Biochemist: How does the starting antibody Fv sit on its target, a winged helix-turn-helix transcriptional regulator from an unclassified Streptomyces?

The target sequence is: MASRRGQETNVCGVTAAISVIDGKWKTSLLWLLESGPQRPGELRRRLPGISEKVLTQALREMTEDDLVHREAHDVLPPKTVYSLTDAGRELSALLGPLSDWGHRRLDRLAEARTAS

The starting design is: VH: QVQLPESGPRLVKPSETLSLTCSVSGEPILGYYKSYTWIRQHPGKGLEWIGNIYPFGIIVYSPSLKTRLTISIDTSKNQFYLRLNSATAADTAVYYCARRIELYGVPGFDDNDMVVWGQGTTVTVSS VL: DIVMTQSPLSLPVTPGEPASISCRSSQSVVNSYGNNQLDWYLQKPGQSPQLLIYLASNRASGVPDRFSGSGSGTYFTLKISRVEAEDVGVYYCMQDYLLTYTFGQGTKVEIK

In silico complex, binder last:
């Protein structure tokens, strides 16, 4: 078998970008945080249907991927605030055109159902 | 050109629901940086924010109206809506809808389209 | 809630003279990216409001050079270098920090 290391070192940039915004909630979190820094409770209140566990895990993964910055304040009670990194802002801006493409696809699918 | 005409009953009886429609023409209503806003202006007074609908179904209401207020969207009709329950005379105002774009890096964005207001519709709450 | 306080609330002017309107917020409206989330709007008599200035200091397209915005954090100023007759109306500052809006009370500008 040919070297898998050579194939793995040629990972497509699109695949790399998609891997950091996977799941239901990361794109909405990027969007929310463009407005400014927010505490986890604020983010949860603004995303109906997200559980605290799912939110915590999504934010942890986004922090590990350098999309968000976590700031923990040494005050009582402890205060944690999330904000976008420069990389997170850049990626969020690219989601606009992608969303436009997705909306056109949804329109095409709705038309196909009506035509059948 | 993007236009946001408001429509709905001009007279609402006290205790009934105030319902308005904003029809969006000249662009699709969905967009990653598009937000839609309801604002009102009482006679002889300043502007008062009512609430916004944002992407991903995120809705933010003015705290003073939140308990009576519903904002919703129908993408198939390219419209968004305001419902304000239990209307009183204090809800008499000119109601505006508006669309705001915060697009700083999208090619071809013209900042004279950054905020588009409807022409406003007067709603009177009276017996 | 962020409270926006405008001064003055009434501003009679003589055409050709400068005018200045201030807007103060009860807390900072600077986001983590360094942007002041502050707009200025003009509502001319009988019209819908129109955007003049966004992010505290950027003139919207088509707005004359005589309008300028400045300030940061909690204190902002709109200046008209030479007032013209078509500048009459009510001027509003508005903050949009953290997805909520608050308008100032408005400043009515009218010819003396």
């Amino acid at each position: 078998m040919a070297s898998r290391r050579g194939q793995e070192t040629n990972v497509c940039g699109v695949t790399a970008a998609i891997s950091v915004i996977d799941g239901k909630w990361k794109t909405s979190l990027l969007w929310l945080l463009e407005s400014g820094p927010q505490r986890p409770g604020e983010l949860r209140r603004r995303l109906p249907g997200i559980s605290e566990k799912v939110l915590t895990q999504a934010l942890r993964e986004m922090t590990e991927d350098d999309l968000v910055h976590r700031e923990a304040h040494d005050v009582l009670p402890p205060k944690t605030v999330y904000s976008l990194t420069d990389a997170g802002r850049e990626l969020s801006a690219l989601l606009g055109p992608l969303s436009d493409w997705g909306h056109r696809r949804l329109d095409r699918l709705a038309e196909a159902r009506t035509a059948s | 050109q993007v236009q946001l005409p408001e429509s709905g009953p001009r007279l609402v009886k006290p205790s009934e629901t105030l319902s308005l429609t904003c029809s969006v023409s000249g662009e699709p209503i969905l967009g990653y940086y598009k937000s839609y806003t309801w604002i009102r202006q009482h006679p002889g007074k300043g502007l008062e924010w009512i609430g916004n609908i944002y992407p991903f179904g995120i809705i933010v209401y003015s705290p003073s109206l939140k308990t009576r207020l519903t904002i919703s969207i129908d993408t198939s009709k390219n419209q968004f809506y305001l419902r304000l329950n239990s209307a009183t005379a204090a809800d008499t105002a000119v109601y505006y809808c508006a669309r705001r774009i915060e697009l700083y890096g999208v090619p071809g964005f013209d900042d004279n389209d950054m905020v588009v207001w409807g022409q406003g519709t007067t709603v009177t709450v009276s017996s | 809630d962020i409270v926006m306080t405008q001064s003055p609330l009434s501003l009679p002017v003589t055409p050709g003279e400068p005018a200045s309107i201030s807007c103060r917020s009860s807390q900072s409206v600077v986001n983590s990216y360094g942007n002041n989330q502050l707009d200025w709007y003009l509502q001319k008599p009988g019209q819908s409001p129109q955007l003049l200035i966004y992010l505290a200091s950027n003139r919207a397209s088509g707005v004359p050079d005589r309008f300028s915005g400045s300030g940061s954090g909690t204190y902002f100023t709109l200046k008209i270098s030479r007032v013209e007759a078509e500048d009459v109306g009510v001027y509003y500052c508005m903050q949009d920090y953290l997805l909520t809006y608050t308008f100032g009370q408005g400043t009515k500008v009218e010819i003396k």

Structural biologist: VH Y32, Y54, P55, F56 and I58 gather around target W31, along with VL L99. The Y33 of each antibody chain meets target E34. Numbering runs sequentially along each chain. All structures and binding effects here are predicted, not measured.

Biochemist: What happens with VH L to S at position 30 and I to V at position 58?

Structural biologist: The mutant ranks far worse than the start. VH L30 rests against target H103, and VH I58 against target W31, L32 and L47. Smaller side chains may loosen both patches, but the mutant has no reliable pose to confirm that.

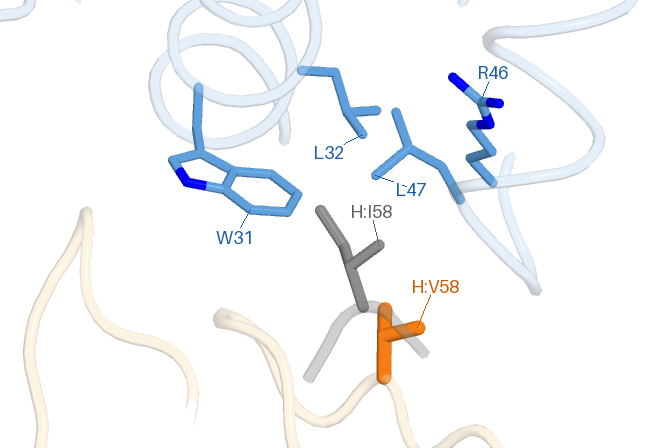
VH I to V at position 58 beside target W31, L32, R46 and L47, with the old side chain gray, the new one orange and target residues blue. Throughout, dashed lines are the polar contacts of just the one model drawn; only those that persist from model to model count as bonds in the text.

Biochemist: And in VL, Y to F at position 33, L to F at position 98 and L to P at position 99?

Structural biologist: Computed binding goes down. Originally, VL Y33 touches target E34 and R89, while the VL L98 backbone hydrogen-bonds to target R46. The new contacts are uncertain, but proline could distort that backbone and give up VL L99's packing against target W31.

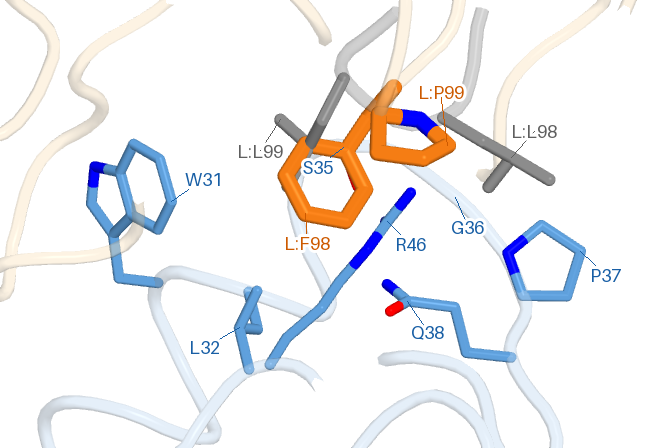
VL L to F at position 98 and L to P at position 99, overlaid on the earlier pose near target W31, G36 and R46.

Biochemist: What about VL Y to N at position 97 and L to M at position 99?

Structural biologist: The pair is expected to hurt. VL Y97 only grazes target S35 and P37, whereas VL L99 lies against target W31, S35 and R46. Flexible methionine may fit less snugly than leucine, though its placement is unresolved.

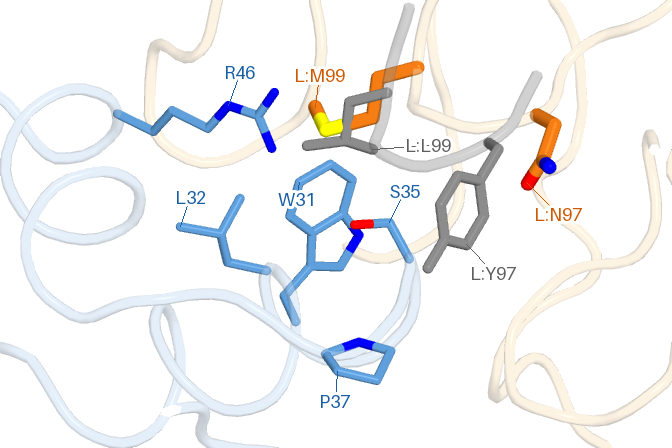
VL L to M at position 99 and Y to N at position 97, near target W31, S35, P37 and R46.

Biochemist: Suppose VH takes Y to F at position 32 and Y to E at position 54, with VL Y to V at position 33?

Structural biologist: That is predicted to be severely damaging. VH Y32 hydrogen-bonds to target S92, and VH Y54 leans on target W31. Deleting the hydroxyl, putting charge beside tryptophan or shortening VL Y33 could each be costly. No dependable pose emerges.

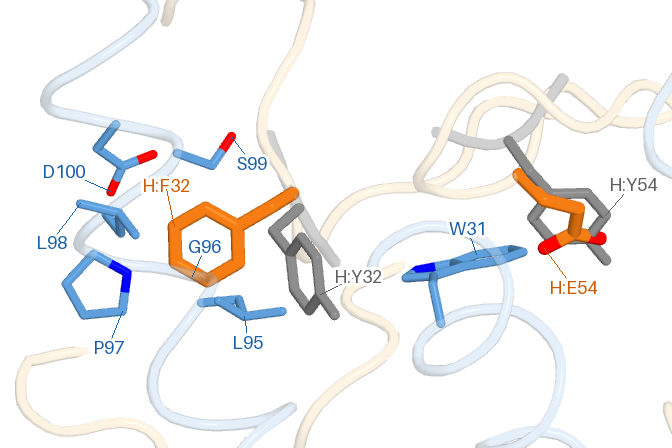
VH Y to F at position 32 and Y to E at position 54, overlaid on the earlier pose near target W31, L95 and S99.

Biochemist: How about VH Y to V at position 33, with VL L to F at position 98 and T to I at position 100?

Structural biologist: It ranks far worse. VH Y33 hydrogen-bonds to target E34 and the backbone of target S92 and A93, which valine's side chain cannot do. VL L98 meets target G36 and VL T100 skims target R46; with the new geometry uncertain, those edits may contribute too.

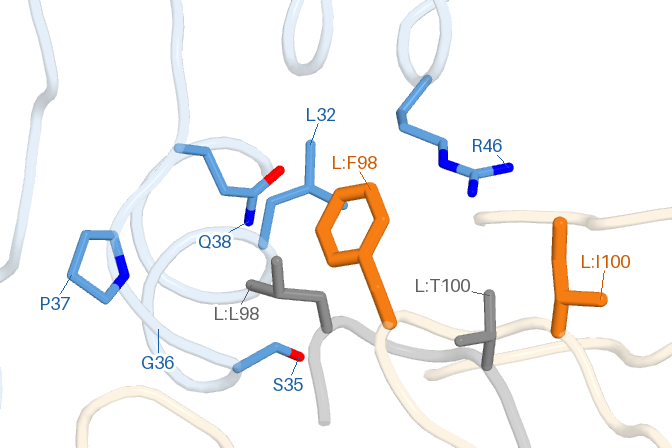
VL L to F at position 98 and T to I at position 100, near target G36 and R46.

Biochemist: And VH Y to N at position 33, with VL Y to D at position 33 and Q to L at position 37?

Structural biologist: Computed binding goes down sharply, leaving no clear pose. Both tyrosines contacting target E34 disappear. Asparagine may be too short, and aspartate may repel that glutamate. VL Q37 has only a faint contact with target S35 to lose.

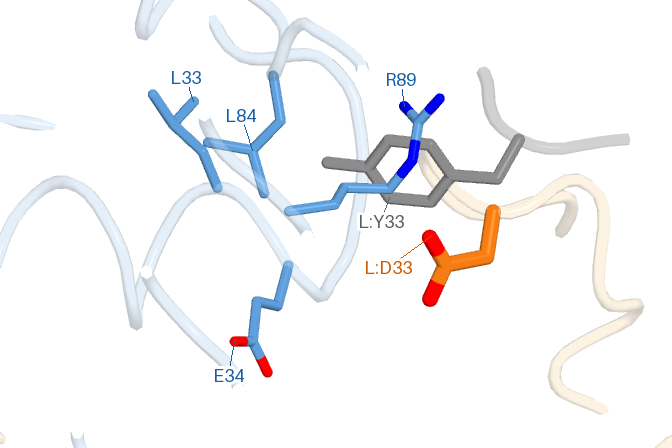
VL Y to D at position 33, near target L33, E34, L84 and R89.

Biochemist: What of VH L to I at position 30 and G to F at position 105, plus VL N to D at position 31?

Structural biologist: This mutant ranks worse. Beforehand, VH L30 meets target H103, VH G105 has no stable contact, and VL N31 brushes target S35. The mutant cannot be placed reliably, and these contacts don't explain the loss.

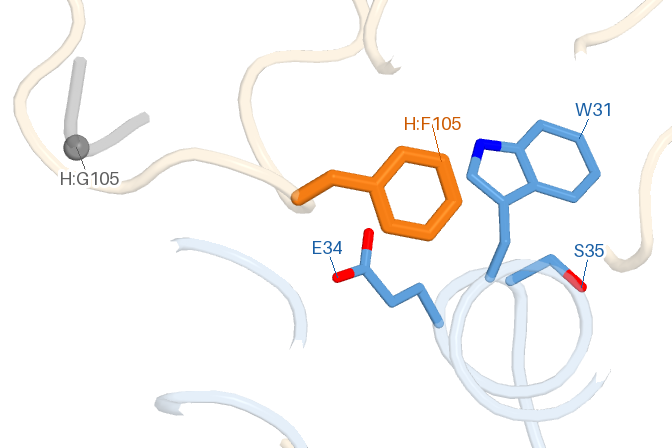
VH G to F at position 105, overlaid on the earlier pose near target W31, E34 and S35.

Biochemist: How does VL fare with L to D at position 98, L to Y at position 99 and T to P at position 100?

Structural biologist: Those edits are expected to hurt badly. The two leucines cover target W31, S35, G36 and R46. Added charge, bulk and backbone restraint could all disrupt this loop, although its new arrangement is unknown.

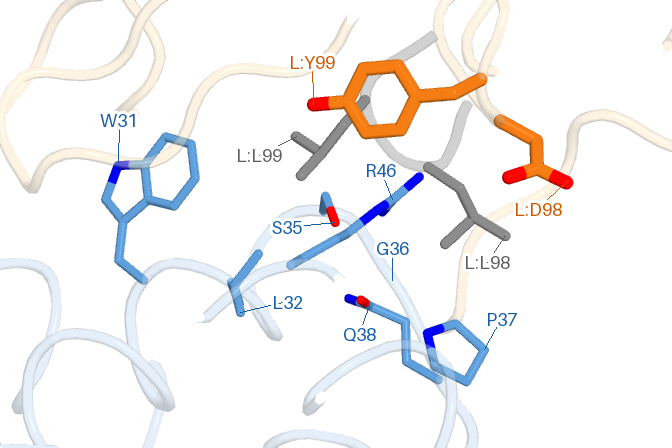
VL L to Y at position 99 and L to D at position 98, overlaid on the earlier pose near target W31, G36 and R46.

Biochemist: What about VH Y to F at position 32 and F to L at position 56?

Structural biologist: It ranks far worse, without a trustworthy pose. VH Y32 again loses its hydroxyl, while VH F56 loses the ring lying against target T27, S28 and W31. Staying hydrophobic seems insufficient at one or both sites.

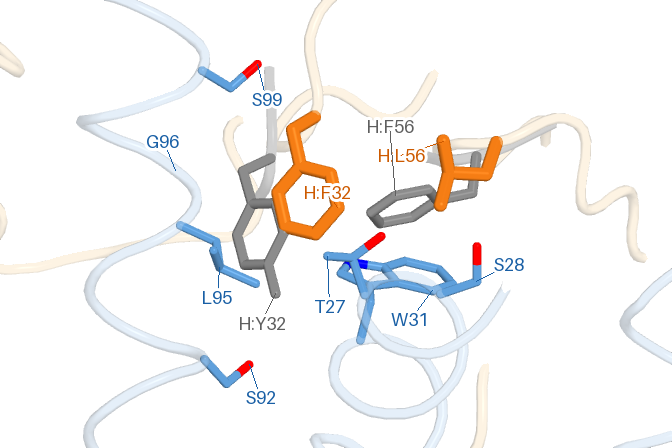
VH Y to F at position 32 and F to L at position 56, near target T27, S28, W31 and S92.

Biochemist: And VH L to S at position 30 with VL L to D at position 98?

Structural biologist: Computed binding drops steeply. These leucines touch target H103 and G36, respectively, and polar replacements may weaken that packing. The new contacts are unresolved, and neither edit appears alone.

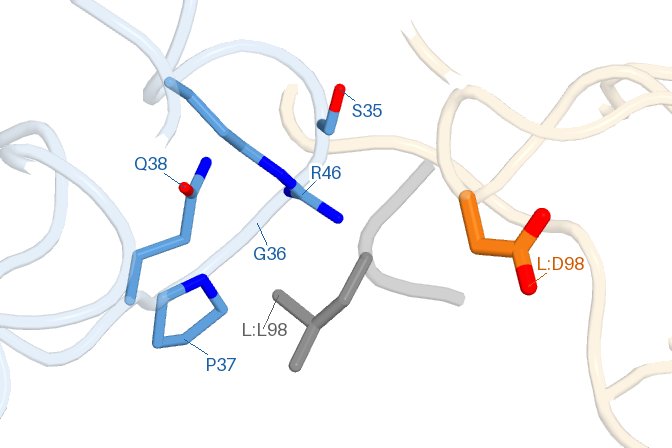
VL L to D at position 98, near target S35, G36, P37, Q38 and R46.

Biochemist: What follows from VH P to S at position 55 and F to Y at position 56?

Structural biologist: They are predicted to be highly damaging, so the start remains the running best. Both original residues press against target W31. New hydroxyls might be costly to bury there, though no firm pose supports this.

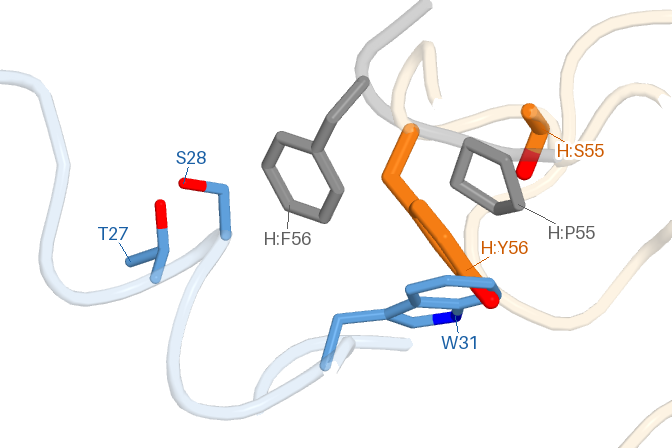
VH F to Y at position 56 and P to S at position 55, overlaid on the earlier pose near target T27, S28 and W31.

Biochemist: How about VH L to I at position 30, Y to G at position 104 and V to R at position 106?

Structural biologist: The modelled interface improves, and this becomes the running best. Where VH V106 has no lasting contact, arginine forms a salt bridge with target E34 and rests on target A93. VH I30 keeps the contact with target H103, and neither residue at VH 104 engages steadily. The charge pairing plausibly helps, but it isn't isolated.

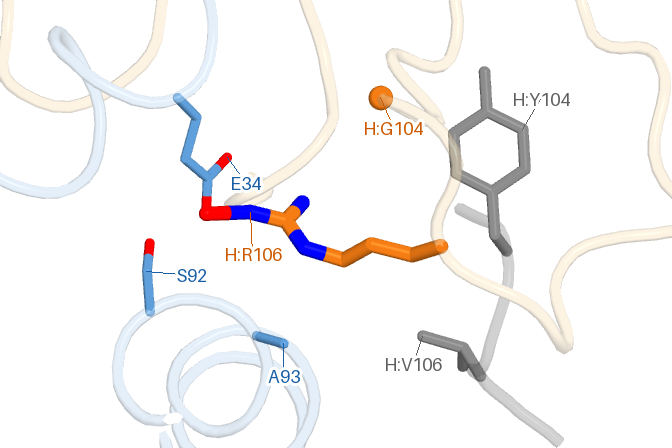
VH V to R at position 106 and Y to G at position 104 near target E34, S92 and A93, with the old binder overlaid on the new pose.

Biochemist: From there, what about VH E to V at position 102 and P to Y at position 107?

Structural biologist: Computed binding goes up greatly, and both edits join the running best. Neither original residue has a steady contact; VH V102 just brushes target W31, and VH Y107 stays unengaged. Elsewhere, VH L103 gains packing against target W31, and VH Y33 recovers its hydrogen bond to target E34. The VH R106 salt bridge goes, as does VL L99's contact with target R46. The benefit may come indirectly, from reshaping CDR-H3.

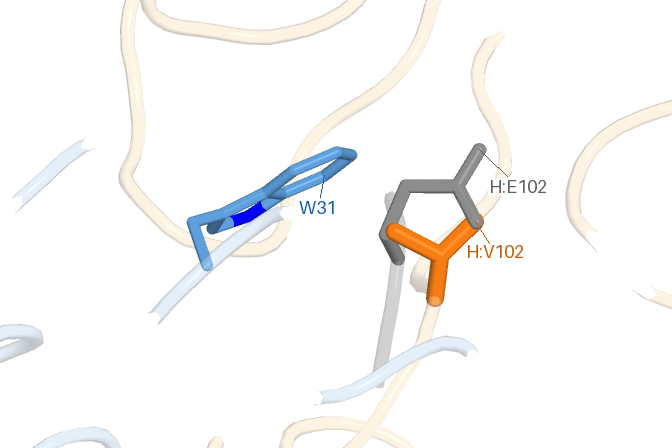
VH E to V at position 102, near target W31.

Biochemist: And VH I to L at position 30, L to G at position 103 and G to F at position 104?

Structural biologist: The modelled interface deteriorates, so the running best stands. VH F104 takes over VH L103's packing against target W31, E34 and S35, but VH G104's backbone hydrogen bond to target E34 is lost. VH L30 hardly reaches target H103, and VL contacts rearrange. The ring apparently fails to offset those changes.

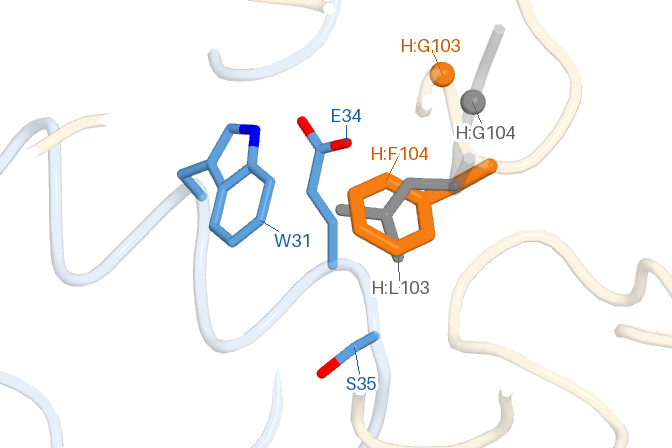
VH G to F at position 104 and L to G at position 103, near target W31, E34 and S35.

Biochemist: What about VH P to I at position 28 and Y to D at position 32, with VL Y to K at position 33?

Structural biologist: It ranks far worse than the running best, and the pose shifts. VH 28 moves from target H103 to A110. VH D32 hydrogen-bonds to target S99 and H103, abandoning tyrosine's contacts with target W31, S92, L95 and G96. VL K33 forms a salt bridge with target E34 but loses hydrogen bonds to the backbone of target L33 and L84. The new polar contacts seem poor substitutes for what the tyrosines supply.

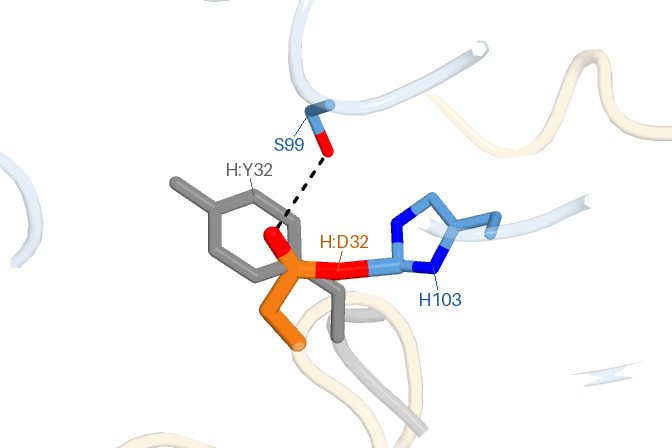
VH Y to D at position 32 near target S99 and H103, with the old binder overlaid on the new pose.

Biochemist: Which design ranks best overall?

Structural biologist: The one with VH L to I at position 30, E to V at position 102, Y to G at position 104, V to R at position 106 and P to Y at position 107. VL is unchanged, and it ranks far better than the start.

Its sequence is: VH: QVQLPESGPRLVKPSETLSLTCSVSGEPIIGYYKSYTWIRQHPGKGLEWIGNIYPFGIIVYSPSLKTRLTISIDTSKNQFYLRLNSATAADTAVYYCARRIVLGGRYGFDDNDMVVWGQGTTVTVSS VL: DIVMTQSPLSLPVTPGEPASISCRSSQSVVNSYGNNQLDWYLQKPGQSPQLLIYLASNRASGVPDRFSGSGSGTYFTLKISRVEAEDVGVYYCMQDYLLTYTFGQGTKVEIK

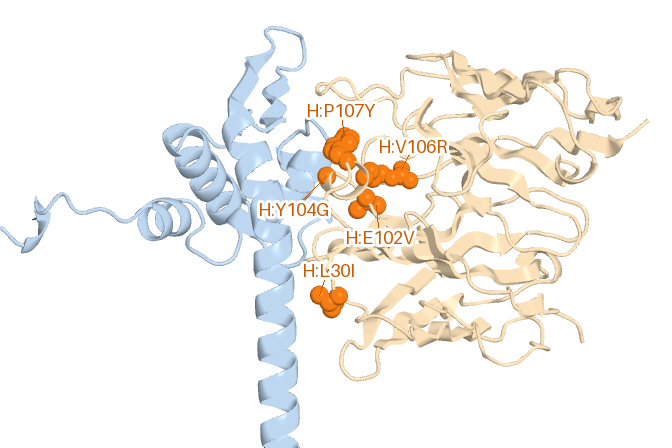
The final complex, with the target pale blue, the binder pale orange and side chains that differ from the start as orange spheres.

Biochemist: So what does this target want from a binder?

Structural biologist: The predictions favor aromatic and nonpolar side chains around target W31: VH Y32, Y54, P55, F56, I58 and L103, plus VL L99. They favor tyrosines at VH 32, VH 33 and VL 33, combining packing with hydrogen bonds around target S92 and E34. At the edges, nonpolar VH P28 and I30 meet target H103, while VL L98 covers target G36 and bonds through its backbone to target R46.

Both gains involve CDR-H3, where the best model has valine at VH 102 and glycine at VH 104, its backbone bonded to target E34. Combinations that shrink the main contact residues, strip their hydroxyls or add polarity to the nonpolar patches are disfavored, and a new salt bridge is no guarantee. Since every mutant combines edits, each single-position preference remains an inference.